# Shaping a nanobody against 4-carboxymuconolactone decarboxylase

Target, from Micromonospora: MTTEPTGTPEAGQSRLDRGRRAFNEIYGPGAADVFLQRRSGLGADLARFGLEFNFGDVNSRPGLDLARREIATLAVLIGMGGADPQIAGHTKAALRVGLTPAEIVEVVIHCVQFVGFPRAINALAVVRAALADAGVDVDDPDPPAPPLPEGN

Starting nanobody: QVQLQESGGGLVQPGGSLRLSCAASGFSISSFNLSWVRQAPGEGREWVSTIRWLGDRTYYADSVEGRFTIARDNVKNTLYLLMDSLKSDDTAVYYCARREDPTGPDLSYYWGQGTQVTVSS

Predicted complex (target, then binder):
């Protein structure tokens, strides 16, 4: 709240501005603007509420870092079922905030205990595809057959 | 932008040990299959070892299995090759390698400049 009350919060410190910054930290530069654009029209209020509340109010809180928050988010989404787009998006977010691909896979494995194999296997397929889309080398390795090093 | 820099090579007697390092920049090693490859003078490149992108599996050429260990440190973004029981046949320039585009059909790799290992009595 500003020290000069005018009946409105300061625009530079609004819940929306804080939400945009937190969203971009999780999903990358410019991501909040793309998110809002894709949801114009009927979804515009829901997108704004999500930025303000989920990111501006909740994810920006100092008591739990973003990497640990993404672990919790992935686990909940896996347990819900029917959230494949969100599992995919949060897999990429988890990478950006510092989880390794191995840690993300361990979240899915951990969830088997609570959600059972079918739900976990379905979630793993979504996670694997999202990792590949993010540039992770998800294929089994072959020995390289490389050209000679530069500078013979 | 992607860079790999090998170090830790040197002259060692047969039966000796060395640890090679490969400092990576421009990418996270936790996201890629990473390999060591070596090239002896006048010969083609020989695959030595690979660590899987998950870090859960390691693979070795028959010629080095049981003597070499591939490892990585995700915090330092560095790949290692721990070499024990070295033989004269291990003399080579050692390179670390990562595929340029893991999703593509092309088997092009990023390479470091290499580090020389010489095993001689």

The site combines a target helix beginning at Pro101 with a tail rich in aspartate and proline, roughly Gly135 to Pro149. Numbering is sequential along each chain and follows no antibody scheme. Every structure here, like every gain, loss or tie, is computed rather than measured.

## 1. Position 31

Q: Binder Ser31, in CDR1, rests against target Val136 and forms a backbone hydrogen bond with target Asp137. What does mutating serine 31 to tyrosine do?

A: The variant ranks about level, so the starting design remains the current lead. The ring reaches target Leu95 and Pro101, but binder Phe32 and Asn33 lose contacts with target Asp137, perhaps cancelling the gain.

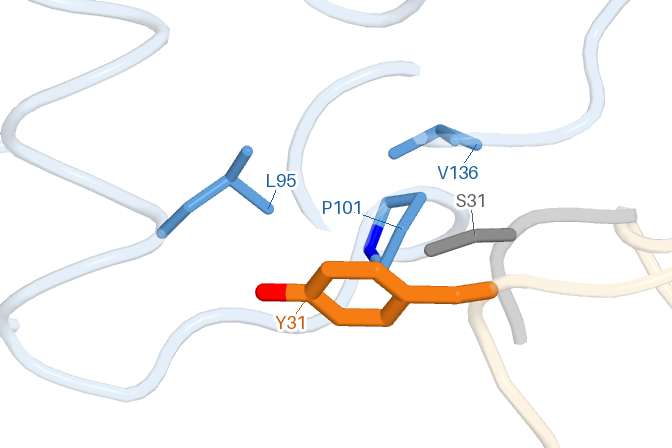
Serine 31 to tyrosine near target Leu95, Pro101 and Val136, with the old side chain gray, the new one orange and target residues blue. These views use one predicted model apiece and draw its polar contacts as dashes; some don't hold up in repeat predictions, and the text doesn't count them.

## 2. Positions 55 and 57

Q: Neither of these CDR2 residues touches the target steadily. What follows from glycine 55 to tryptophan with arginine 57 to lysine?

A: This variant comes out ahead in the prediction and becomes the current lead. Trp55 covers Ala102, Val105, Glu106 and Ile109 on the target helix, while Lys57 forms a salt bridge with target Asp142. The pose shifts, and binder Asn33 trades its hydrogen bonds to target Asp137 and Asp139 for bonding to Asp140. Both nonpolar burial and charge pairing may help.

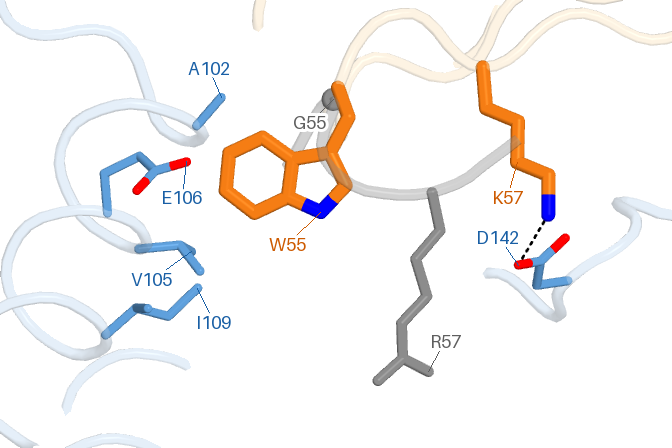
Glycine 55 to tryptophan and arginine 57 to lysine, with target Val105, Glu106, Ile109 and Asp142.

## 3. Positions 31 and 57

Q: Binder Ser31 meets target Val136 and Asp137, and Lys57 pairs with target Asp142. How about serine 31 to alanine with lysine 57 to tyrosine?

A: The ranking hardly moves, and neither mutation is kept. Ala31 preserves serine's contacts, while Tyr57 finds no steady partner, suggesting that the lysine's salt bridge is dispensable.

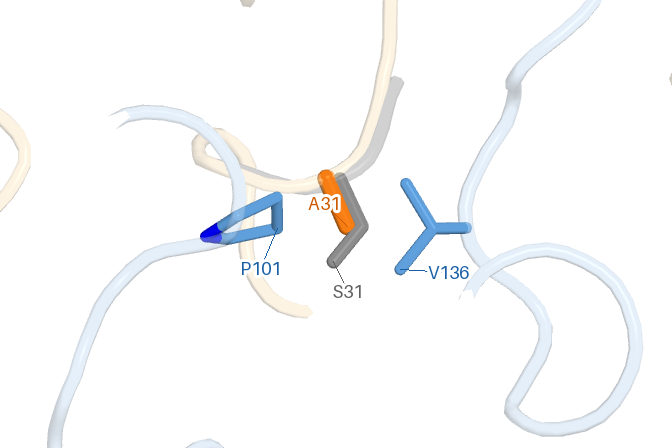
Serine 31 to alanine beside target Pro101 and Val136.

## 4. Positions 31 and 52

Q: Binder Arg52 forms salt bridges with target Asp140 and Asp142 and touches Pro144; binder Ser31 adjoins target Val136. What of serine 31 to histidine with arginine 52 to asparagine?

A: The variant ranks far worse, and no reliable pose emerges. Removing a positive charge beside the aspartates is a plausible cause, though histidine's bulk could also matter.

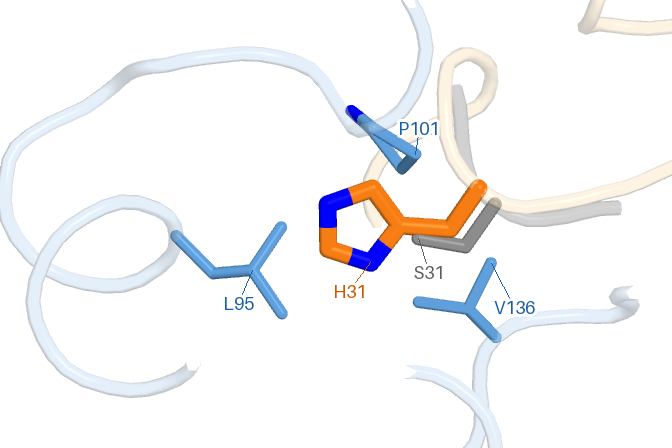
Serine 31 to histidine near target Leu95, Pro101 and Val136.

## 5. Position 107

Q: Binder Leu107, in CDR3, has no lasting target contact. Does leucine 107 to valine matter?

A: The result is roughly a tie, and leucine stays. Valine makes no lasting contact either, which probably explains the indifference.

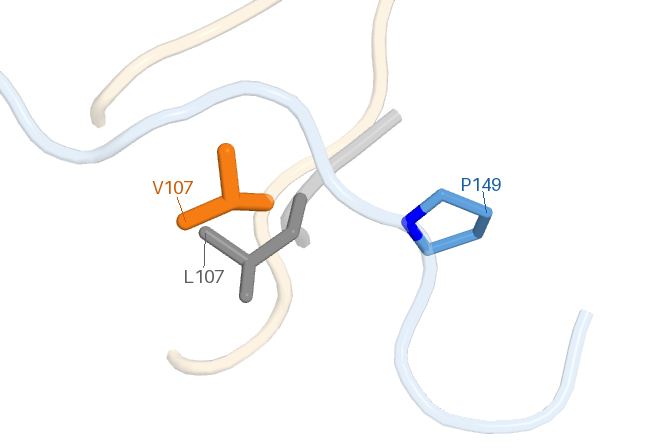
Leucine 107 to valine, with target Pro149.

## 6. Positions 55 and 57

Q: Binder Trp55 lies on the target helix, and Lys57 pairs with target Asp142. How does tryptophan 55 to glutamate with lysine 57 to arginine fare?

A: It is far inferior by the score and cannot be placed with confidence. Arginine keeps the positive charge, so suspicion falls on glutamate, which replaces a broad ring with an acid near target Glu106.

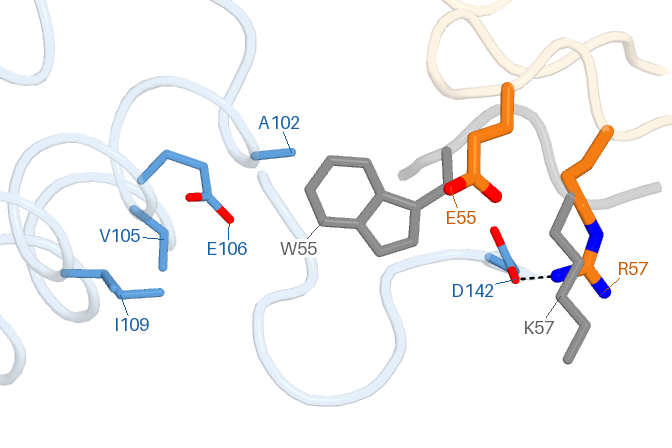
Tryptophan 55 to glutamate and lysine 57 to arginine, with target Val105, Glu106, Ile109 and Asp142.

## 7. Positions 31 and 52

Q: Binder Ser31 still touches target Val136, and Arg52 the tail's aspartates. What happens with serine 31 to tyrosine and arginine 52 to asparagine?

A: The variant falls far behind in the prediction, without a trustworthy pose. Both variants carrying Asn52 fare badly, which points toward the lost arginine, but both also enlarge residue 31.

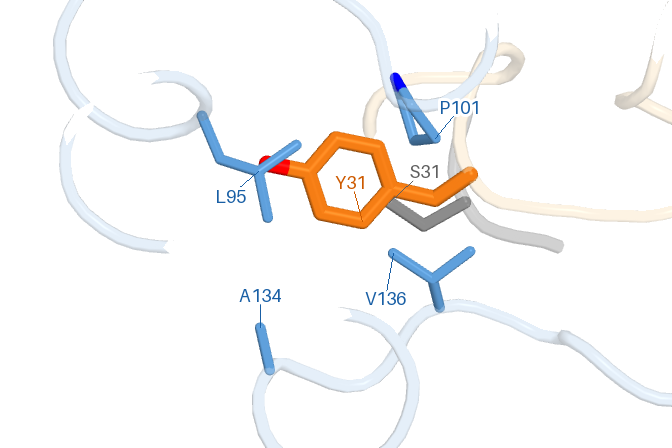
Serine 31 to tyrosine among target Leu95, Pro101, Ala134 and Val136.

## 8. Position 106

Q: Binder Asp106, in CDR3, lacks a steady target partner. What does aspartate 106 to glycine bring?

A: It ranks better and is carried forward. Gly106 has no steady partner either, but the binder's framework Arg45 now meets target Pro149. The benefit may be indirect, through a more flexible loop or less negative charge facing an acidic target.

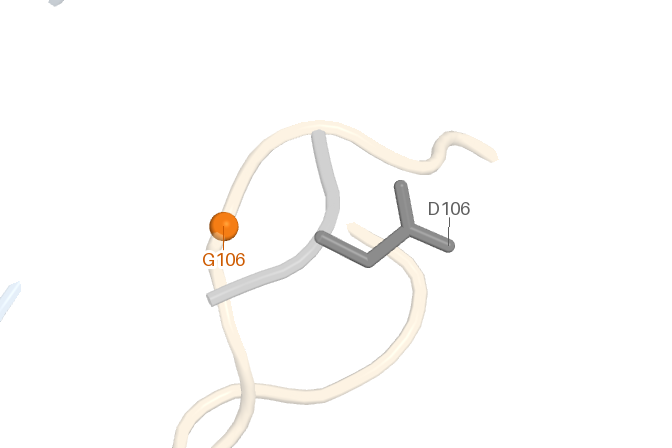
Aspartate 106 to glycine, with the old binder laid onto the new pose and no target residue near enough to draw.

## 9. Positions 59 and 109

Q: Binder Tyr59 hydrogen-bonds to target Asp142 and lies against Pro143 and Pro144; binder Tyr109 touches target Pro147. What about tyrosine 59 to leucine with tyrosine 109 to isoleucine?

A: The pair ranks far worse than the current lead, and its pose is uncertain. Aromatic faces suit proline rings, so losing either tyrosine could be responsible.

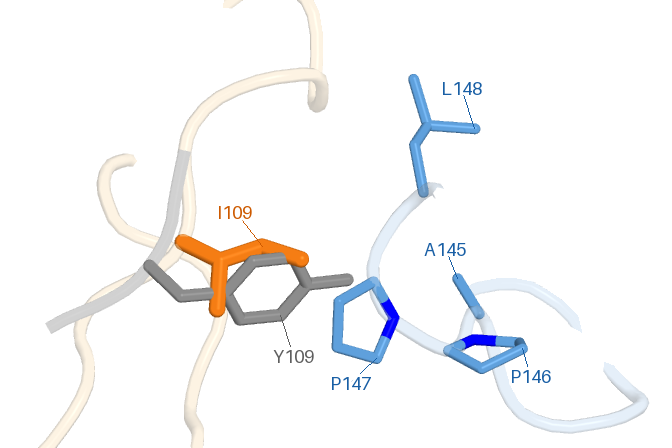
Tyrosine 109 to isoleucine beside target Ala145, Pro146, Pro147 and Leu148.

## 10. Positions 35 and 55

Q: Binder Ser35 touches target Pro147, while binder Trp55 covers target Val105 and Ile109 and now hydrogen-bonds to Glu106. What comes of serine 35 to valine with tryptophan 55 to phenylalanine?

A: By the score it is far inferior, with no dependable pose. Phenylalanine cannot donate tryptophan's hydrogen bond, and valine may crowd the tail; their effects cannot be separated here.

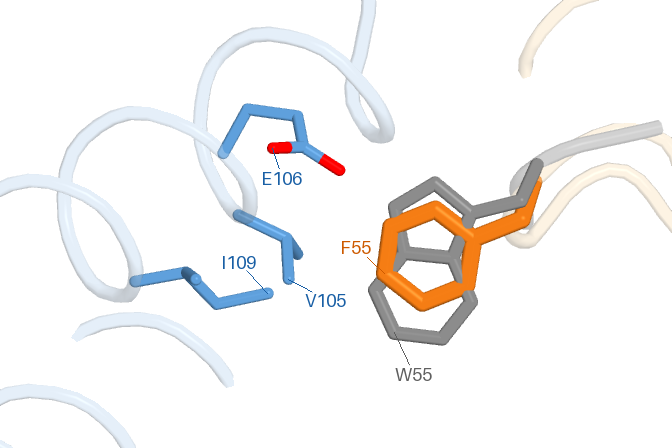
Tryptophan 55 to phenylalanine, laid onto the earlier design's pose, with target Val105, Glu106 and Ile109.

## 11. Position 31

Q: Binder Ser31 retains its contacts with target Val136 and Asp137. How does serine 31 to tyrosine alone fare in the current lead?

A: It comes out far behind, and no convincing complex is predicted. The same mutation is neutral in the starting design, so the shifted pose may leave less room for a ring. This also weakens the case for blaming Asn52 alone in variant 7.

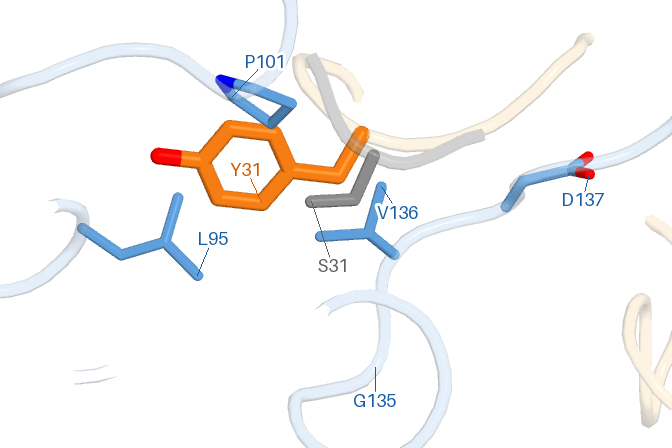
Serine 31 to tyrosine with target Leu95, Pro101, Val136 and Asp137.

## 12. Positions 35 and 54

Q: Binder Ser35 and Leu54 touch target Pro147 and Val105, respectively. What is the effect of serine 35 to isoleucine with leucine 54 to isoleucine?

A: The variant ranks far worse. Ile54 still meets target Val105, but Ile35 contacts target Pro146 instead, and binder Arg45, Trp47 and Arg52 lose contacts along the tail. Bulk at position 35 may push the tail out of register.

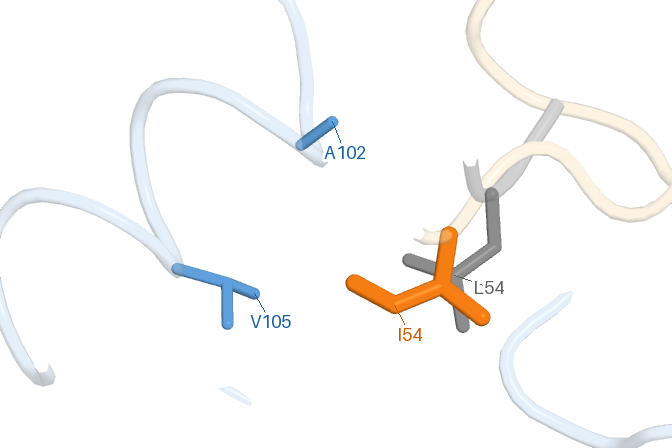
Leucine 54 to isoleucine beside target Ala102 and Val105.

## 13. Position 59

Q: Binder Tyr59 spans target Asp142, Pro143 and Pro144. What does tyrosine 59 to valine do?

A: The prediction puts it far behind. Val59 reaches only target Pro143, and contacts farther along the tail rearrange. This single mutation suggests that tyrosine's ring, its hydroxyl or both help to position the tail.

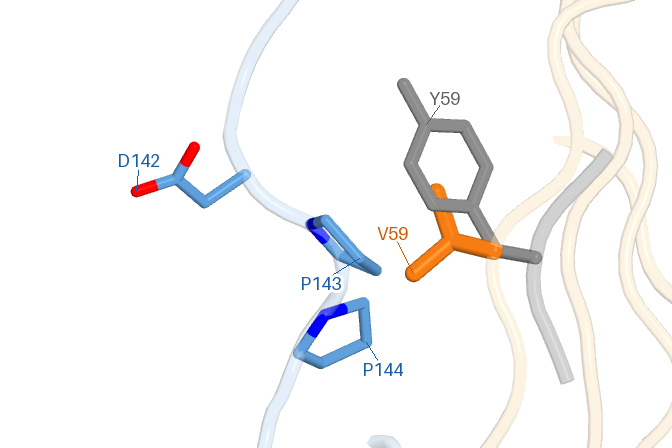
Tyrosine 59 to valine with target Asp142, Pro143 and Pro144.

## 14. Positions 52 and 99

Q: Binder Arg52 now hydrogen-bonds to the target backbone at Asp140 and Pro141, and binder Arg99 forms a salt bridge with target Asp137. What follows from arginine 52 to glutamate with arginine 99 to tyrosine?

A: The result is far inferior by the score, leaving the pose unresolved. Removing two positive charges and adding a negative one probably suits the acidic tail poorly.

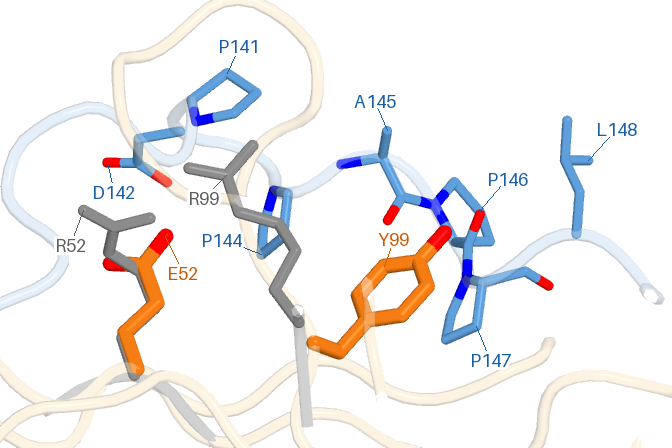
Arginine 52 to glutamate and arginine 99 to tyrosine, laid onto the earlier design's pose, with target Pro141, Asp142, Pro144 and Pro147.

## 15. Positions 101 and 103

Q: Neither of these CDR3 residues contacts the target consistently. How about aspartate 101 to lysine with threonine 103 to glutamate?

A: The variant is superior by the score and becomes the current lead. Lys101 touches target Gly135, while Glu103 has no steady partner. Swapping an acid for a base near the acidic tail may help, though neither mutation is tested alone.

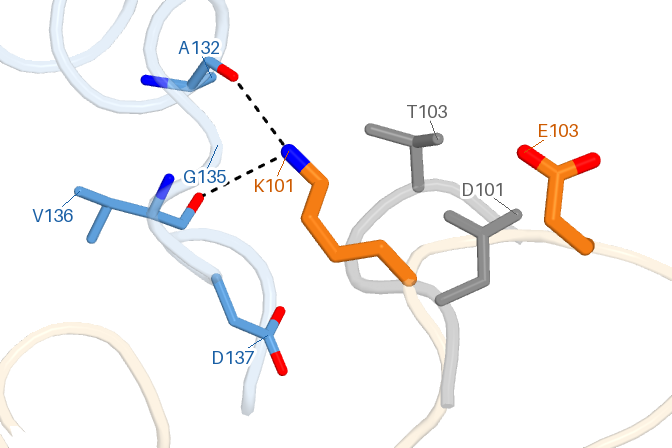
Aspartate 101 to lysine and threonine 103 to glutamate, with target Ala132, Gly135, Val136 and Asp137.

## 16. Position 55

Q: Binder Trp55 rests on target Val105 and Ile109 and hydrogen-bonds to Glu106. What happens on reverting tryptophan 55 to glycine?

A: The reversion ranks far worse and yields no credible pose, so tryptophan stays. This isolates its contribution, which probably comes from anchoring the binder on the helix.

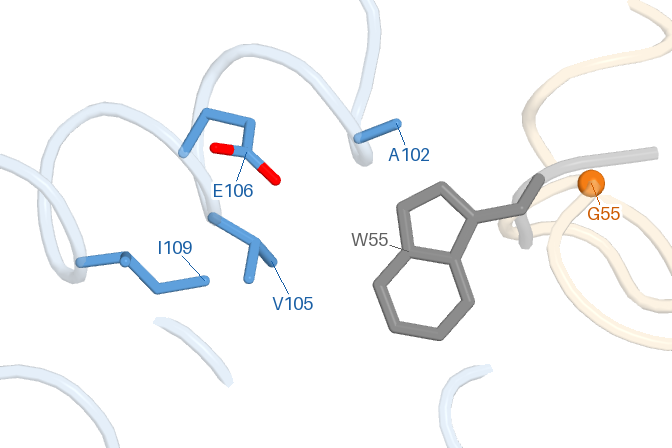
Tryptophan 55 to glycine near target Ala102, Val105, Glu106 and Ile109.

## The resulting design

Variant 15 is the overall best. It carries Trp55, Lys57, Lys101, Glu103 and Gly106 and ranks far better than the start, with moderate confidence in its predicted interface.

Final nanobody: QVQLQESGGGLVQPGGSLRLSCAASGFSISSFNLSWVRQAPGEGREWVSTIRWLWDKTYYADSVEGRFTIARDNVKNTLYLLMDSLKSDDTAVYYCARREKPEGPGLSYYWGQGTQVTVSS

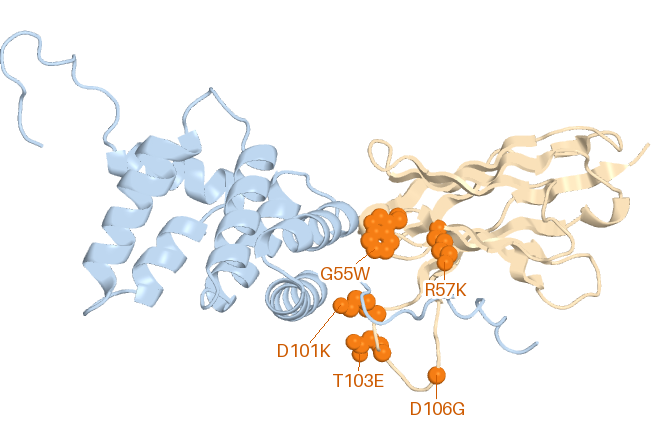
The whole final complex, with the target pale blue, the binder pale orange and side chains that differ from the start as orange spheres.

Against the target helix, the predictions favor a nonpolar patch of binder Trp53, Leu54 and Trp55, with the firmest evidence for tryptophan at 55. Along the target's prolines they favor aromatic rings, most clearly binder Tyr59, while Trp47 and Tyr109 also make contact.

Near the tail's aspartates they favor positive charge: binder Arg52, Arg99 and possibly Lys101, although Lys57 appears replaceable. Glycine is preferred to aspartate at binder position 106. In this pose, the predictions favor small residues at binder positions 31 and 35, and argue against adding bulk there, trimming the rings at 55 or 59, or placing acids at 52 or 55.